Shaping a nanobody against the toxin RelE

The target is the addiction module toxin RelE from Spirochaetales: MRIFKTKRFTKLSDKAGITDTDLITAAEEVNRGEYEADLGGGVFKKRVARVGAGKSGGYRVILFFRQDERLIFSYVFAKSNRGNIDDAELRAFRATAKGDLEYTEDQMNAFVKKGLYKELGA

The starting binder is a nanobody, numbered sequentially along its chain: QVQLVESGGALVQPGGSLRLSCAASGFTSTNALLRWYRQAPGKEREWVAGMFIKSGGTSYEDSVKGRFTISRDDARNTVYLQMNSLKPEDTAVYYCNVYGKYDYWGQGTQVTVSS

This is the structural model for those sequences.
Amino acid sequence: MRIFKTKRFTKLSDKAGITDTDLITAAEEVNRGEYEADLGGGVFKKRVARVGAGKSGGYRVILFFRQDERLIFSYVFAKSNRGNIDDAELRAFRATAKGDLEYTEDQMNAFVKKGLYKELGA
Amino acid sequence: QVQLVESGGALVQPGGSLRLSCAASGFTSTNALLRWYRQAPGKEREWVAGMFIKSGGTSYEDSVKGRFTISRDDARNTVYLQMNSLKPEDTAVYYCNVYGKYDYWGQGTQVTVSS
């Protein structure tokens, strides 16, 4: 499975102190069926724990996922700052996920070269 | 052509149990996510449970954890949802889904939890 983060997610995760190791662990958990919610259209919500915060007190990531093929980290929020994404945001994520999950491997390679995505574990 | 046919929906009293079945035909993928969704009248369809065919890994929406169990019989190409301790808020049309490269949906089965 190839794992990516968007430019937007990179900025947010860096500010949150979430490491690439934390993200790779979360992606492997999702690929095994360990996620908080399936939001439809390939959009998933996953808890990412902070040190000392416990699972319920940590971050939530929004990711686009197709098992054993591709996982793209798209957004992150602290539960203390907002409880959930709204319906308009979810519709936008589903539209984006449709594109992001249908790109060819060559297209994804080109996007990484251009700095639009960063591949994890490469 | 993939077809998904749900069955086992019924009227049941609160605290009761049901087992829903989803018979799949024309589908032999080893890399798919089996899902149950439900839709109550006037509400958006919501995810209930998922199972990865390859790993057997399962996940559940918080309100059904410990009450509902997704399972599979490979020999019968059938997916089950065992629903225990049913509540009135579980009343909905339940849909079986296979998610992978393609997204296949059944037509649904009605579950009604009422005294």

The site combines target strands, which carry D38, F44 and F65, with loops around G33, Y35, G42 and Q67. At the start, binder R35 and Y37 engage the carboxylate of target D38, while framework W47 lies against target Y35, A37 and D38. The binder's L33 (CDR1), F52 and S59 (CDR2) and Y99 (CDR3) add packing.

All structures and binding changes here are computed by a prediction model, not measured. Each candidate is compared with the parent, meaning the best design so far.

We begin with S59I and Y99F, for which predicted affinity goes down. In the parent, S59 rests on target Y35, while Y99 lies against target G42 and hydrogen bonds to the F65 backbone. Both substitutions remove a hydroxyl, but the candidate has no reliable pose, so we cannot tell which loss matters.

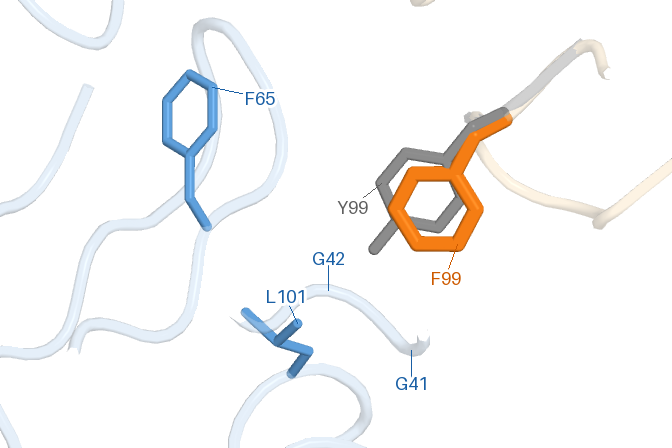
Y99F overlaid on the parent's pose near target G42 and F65, with the old side chain gray, the new one orange and target residues blue. Here and below, any dashes link polar atoms that lie close in one sampled model; the description keeps to bonds found in a majority of the models.

With S59P and Y99R, the interface is likely to score worse than the parent's. Proline constrains the CDR2 backbone, and arginine puts a flexible, charged chain where a ring met target G42. Either could be costly, and the model cannot place this binder with confidence.

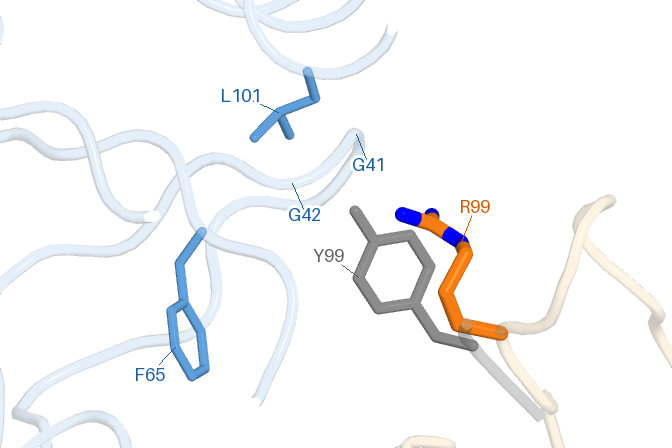
Y99R overlaid on the parent's pose, with target G41, G42, F65 and L101.

The F52A and Y99W form is predicted to grip the target far more tightly. F52 packed against target R32, G33, Y35, F65 and Q67, whereas alanine only grazes that area. The larger ring of W99 spans target G42, F44, F65 and R66. Binder S55 also settles against target R32, and the G100 backbone hydrogen bonds to target R66. Less bulk in CDR2 and more in CDR3 may seat the binder better, though we cannot divide the credit. This becomes the parent.

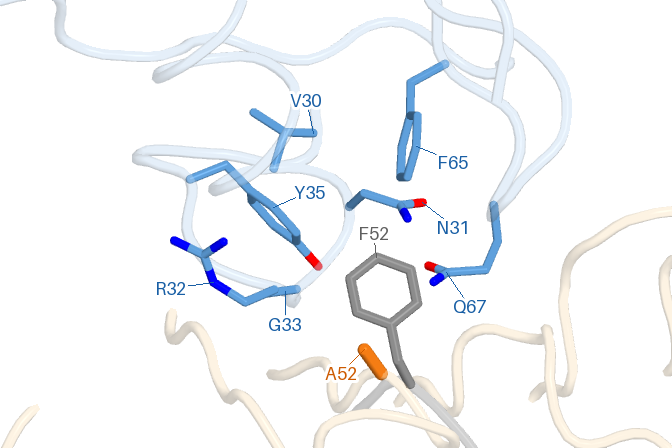
F52A beside target R32, G33, Y35, F65 and Q67.

For G57T with S59V, predicted affinity falls sharply, and no dependable pose emerges. In the parent, G57 skims target R32 and G33, and S59 hydrogen bonds to the backbone of target G33 and Y35. Threonine may crowd the close approach, while valine has no hydroxyl to offer.

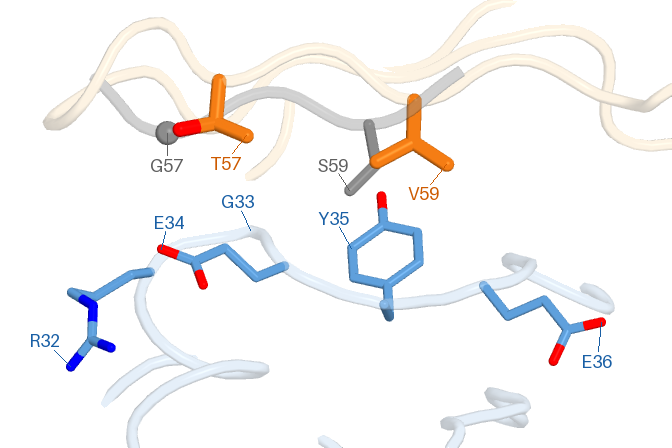
G57T and S59V beside target R32, G33, E34 and Y35.

S55Q with G100V likely gives a poorer interface than the parent's. Q55 still packs on target R32, but trades serine's bond to that backbone for bonds to target Q67 and D68. V100 loses glycine's backbone bond to target R66, and W99 leaves target F44. Even with binder N31 reaching target Q67 and E69, the new contacts apparently do not repay the losses.

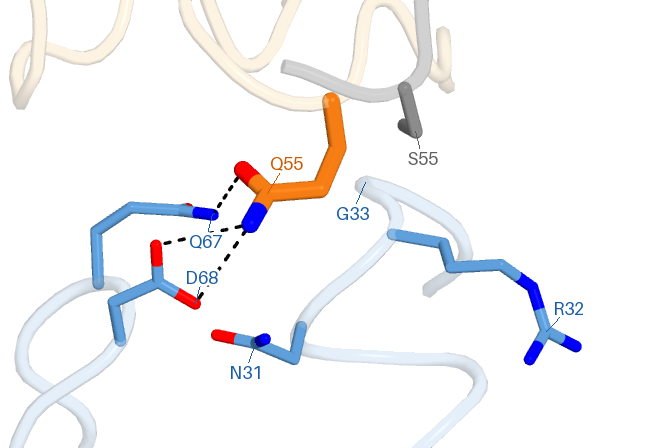
S55Q with target R32, Q67 and D68.

The A52T and T58R form is expected to hold the target less tightly. T52 packs against target Q67, which alanine only brushed, and R58 stays as marginal to target G33 as threonine was. These contacts do not explain the decline.

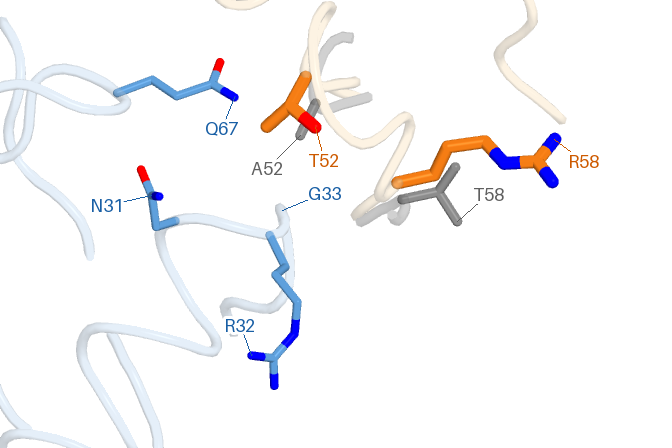
A52T and T58R near target N31, R32, G33 and Q67.

Predicted affinity for L33F with T58H goes up. Leucine touched target F44, while the broader phenylalanine lies against target G33, Y35, F65 and Q67, much of the surface F52 once covered. H58 still only skims target G33. Binder N31 gains hydrogen bonds to target Q67 and D68, although K54 loses its salt bridge to D68 and W99 leaves target G42 and R66. The wider packing may be what helps, and both substitutions pass into the new parent.

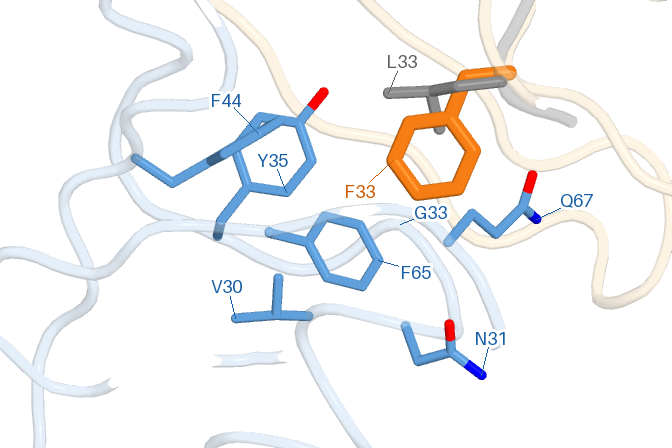
L33F among target G33, Y35, F44, F65 and Q67.

For G57K with G100L, the interface is likely to score far below the parent's. In this parent, G57 makes a backbone-to-backbone hydrogen bond with target R32, and G100 lies lightly against target Q67. Glycine allows close approaches and unusual backbone angles, which long side chains may spoil, but the pose is too uncertain to check.

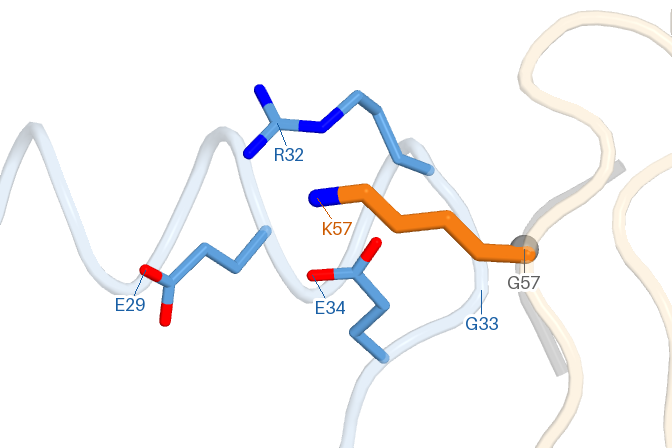
G57K overlaid on the parent's pose, with target E29, R32, G33 and E34.

The S59F and W99N form has a weaker predicted grip. It also docks differently. F59 meets target R32, giving up serine's bonds to the G33 and Y35 backbone. N99 merely brushes target D38, where tryptophan covered target F44 and F65. A small amide is probably a poor replacement on that aromatic surface.

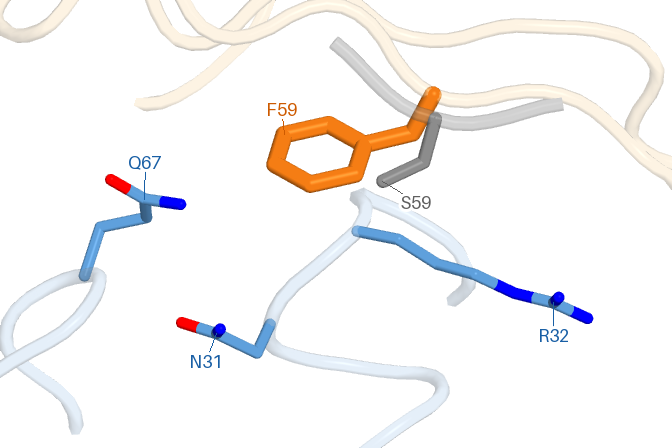
S59F near target N31, R32 and Q67, with the parent laid onto the candidate's pose.

With F33L and Y102G, predicted affinity drops. L33 returns to target F44 and gives up the ring's wider packing. K54 and W99 recover their earlier contacts, while binder N31 loses its bonds to target Q67 and D68, and A52 leaves target R32. Position 102 has no lasting target contact in either form, so any effect there is probably indirect.

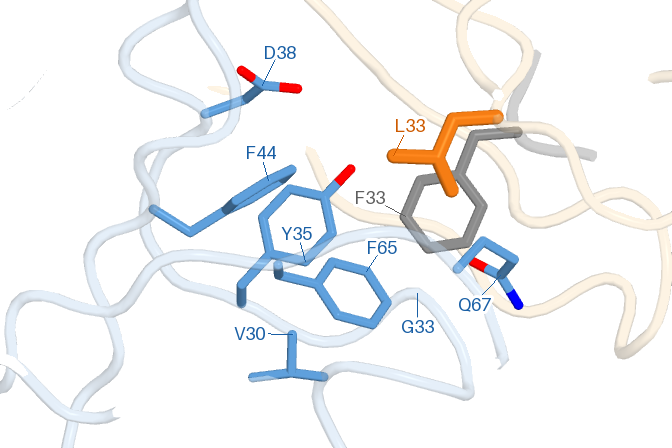
F33L with target Y35, D38, F44, F65 and Q67.

F33L with S59V likely makes a better interface than the parent's. Here L33 reaches both target F44 and Q67, and V59 packs on target Y35 without serine's hydrogen bonds. W99 bonds to the target F65 backbone, binder E44 forms a salt bridge with target R94, and binder D62 no longer sits near the like charge of target E36. Since F33L also appeared in the previous candidate, its value seems to depend on its partner. The result also casts suspicion on G57T in the earlier pairing with S59V. This is now the parent.

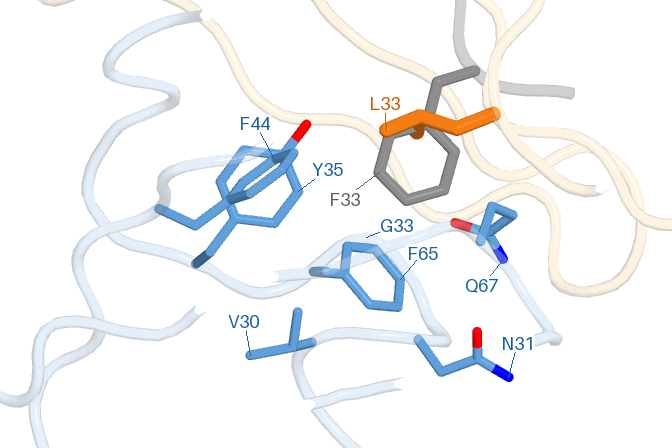
F33L beside target G33, Y35, F44, F65 and Q67.

The V59L and K101H form is predicted to grip much less tightly. In the parent, V59 rests on target Y35, and K101 in CDR3 lies against target E69. Leucine may be too long for the first spot, and a mostly neutral histidine may suit the acidic neighbor less than lysine does. No trustworthy pose is available to decide.

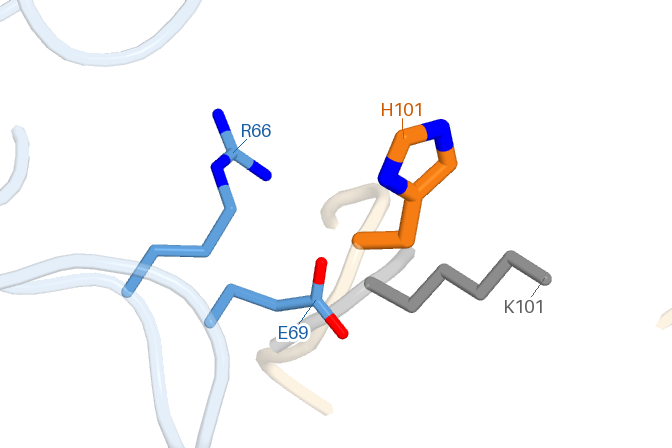
K101H overlaid on the parent's pose, with target R66 and E69.

For N31Y with K101H, predicted affinity goes down steeply, again without a settled pose. Tyrosine is much bulkier than N31, which packs against target D68 in the parent. The recurrence of K101H suggests that the lysine matters, although neither candidate isolates it.

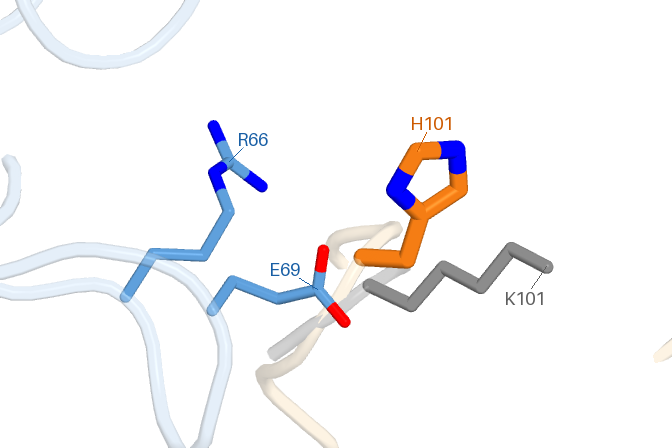
K101H next to target R66 and E69, overlaid on the parent's pose.

W99Y with Y102F is likely to score far worse at the interface. Y99 keeps the hydrogen bond to the target F65 backbone and the contact with G42, but packs on F44 in place of F65 and R66. Position 102 stays out of steady contact. Since the hydrogen bond survives, the loss may lie in the coverage that tryptophan's larger ring provides.

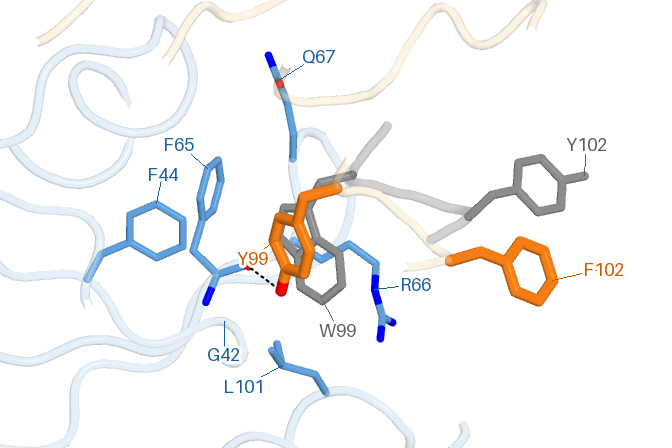
W99Y and Y102F with target G42, F44, F65 and R66.

The G57W and V59Q form has a far weaker modelled hold on the target. Tryptophan brings great bulk where glycine skims target R32 and G33, and glutamine puts a long polar chain where valine meets target Y35. Crowding is plausible, but the binder's placement is unresolved.

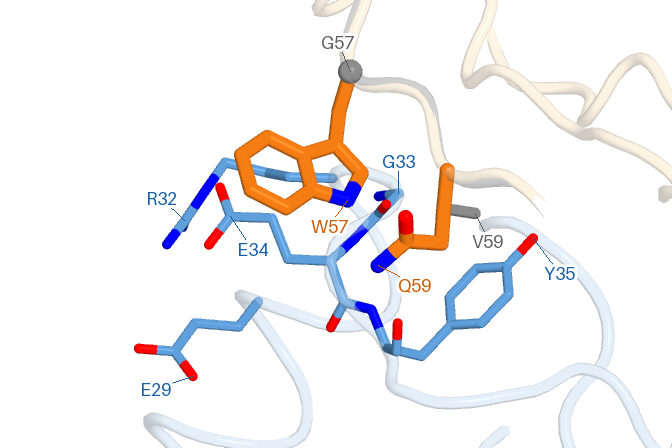
G57W and V59Q overlaid on the parent's pose, with target R32, G33, E34 and Y35.

Predicted affinity for G57Y with W99Y is much lower. Y57 does find packing, on target G33 and E34, so a side chain can fit here. Y99 touches target F44 and F65 and keeps the backbone bond, but loses G42 and R66. Binder A32 gains a backbone bond to target Q67 as N31 leaves target D68. The added contacts evidently do not make up the difference.

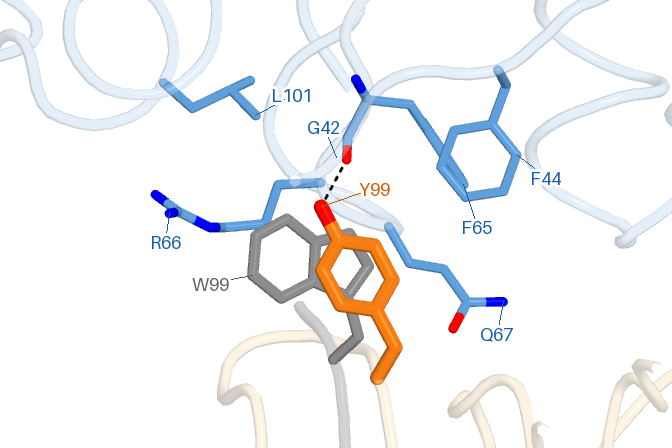
W99Y among target G42, F44, F65 and R66.

With G57D and Y102H, the interface is likely far poorer than the parent's, and no convincing pose results. Aspartate adds a charged group near target G33 and the acidic E34. Because Y102 has no steady target contact, the glycine is the more direct suspect, though Y102 could help support its own loop.

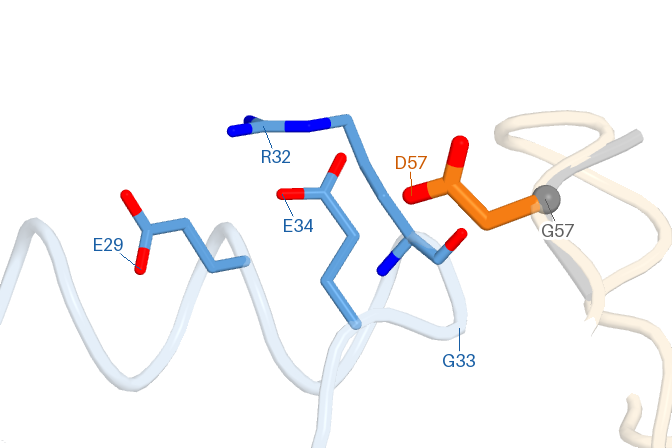
G57D overlaid on the parent's pose near target E29, R32, G33 and E34.

The N31D and G57S form is expected to grip far less tightly. D31 would put a negative charge against target D68, and even serine may restrict the backbone at position 57. With the pose uncertain, both explanations remain inferences.

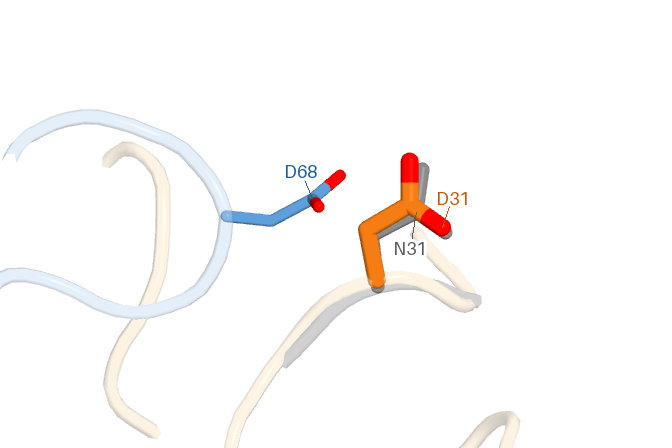
N31D overlaid on the parent's pose beside target D68.

For V59S with W99Y, predicted affinity goes down. S59 restores hydrogen bonds to the target G33 and Y35 backbone, and G57 again bonds to target R32. Y99 keeps its backbone bond but packs on target F44 and R66 in place of G42 and F65. L33 leaves target Q67, and the salt bridge from binder E44 to target R94 disappears. Once more, extra hydrogen bonds do not ensure a better design.

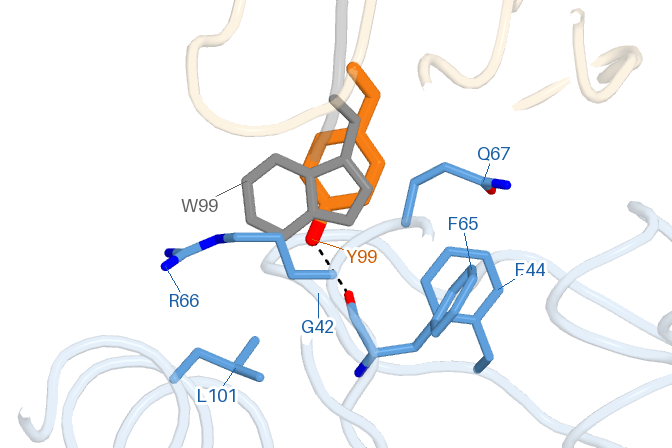
W99Y with target G42, F44, F65, R66 and Q67.

The best design is therefore the parent that emerged from F33L with S59V. It differs from the start by F52A, T58H, S59V and Y99W, and it has a confidently modelled interface and far better predicted binding.

Its sequence is: QVQLVESGGALVQPGGSLRLSCAASGFTSTNALLRWYRQAPGKEREWVAGMAIKSGGHVYEDSVKGRFTISRDDARNTVYLQMNSLKPEDTAVYYCNVWGKYDYWGQGTQVTVSS

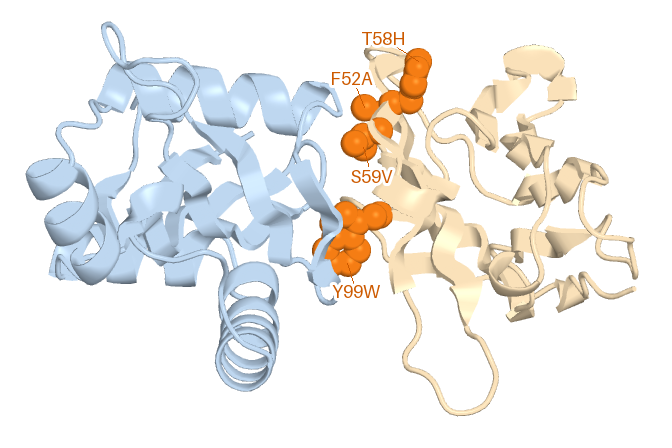
The final complex, with the target pale blue, the binder pale orange and the side chains that differ from the start as orange spheres.

What does this target want from a binder? The predictions favor tryptophan at binder position 99, covering target G42, F65 and R66 and hydrogen bonding to the F65 backbone. Every candidate that gives it up fares worse. Binder R35 and Y37 engage target D38, W47 covers target Y35 through D38, and E44 pairs with target R94, although these framework and CDR1 positions are never varied.

Along the target's R32 to Y35 stretch, the predictions favor compact side chains: alanine at 52, serine at 55, glycine at 57 and valine at 59. Leucine at 33 suits that valine, while phenylalanine does better in the designs with serine at 59. H58 is carried along without a clear role. Near the acidic target D68 and E69, the favored residues are a neutral asparagine at 31 and lysine at 101.

The predictions argue against replacing G57 or G100, shrinking W99, putting long side chains at 59, or bringing negative charge toward target D68. Because substitutions always come in pairs, these preferences are inferences, strongest where the same pattern recurs with different partners.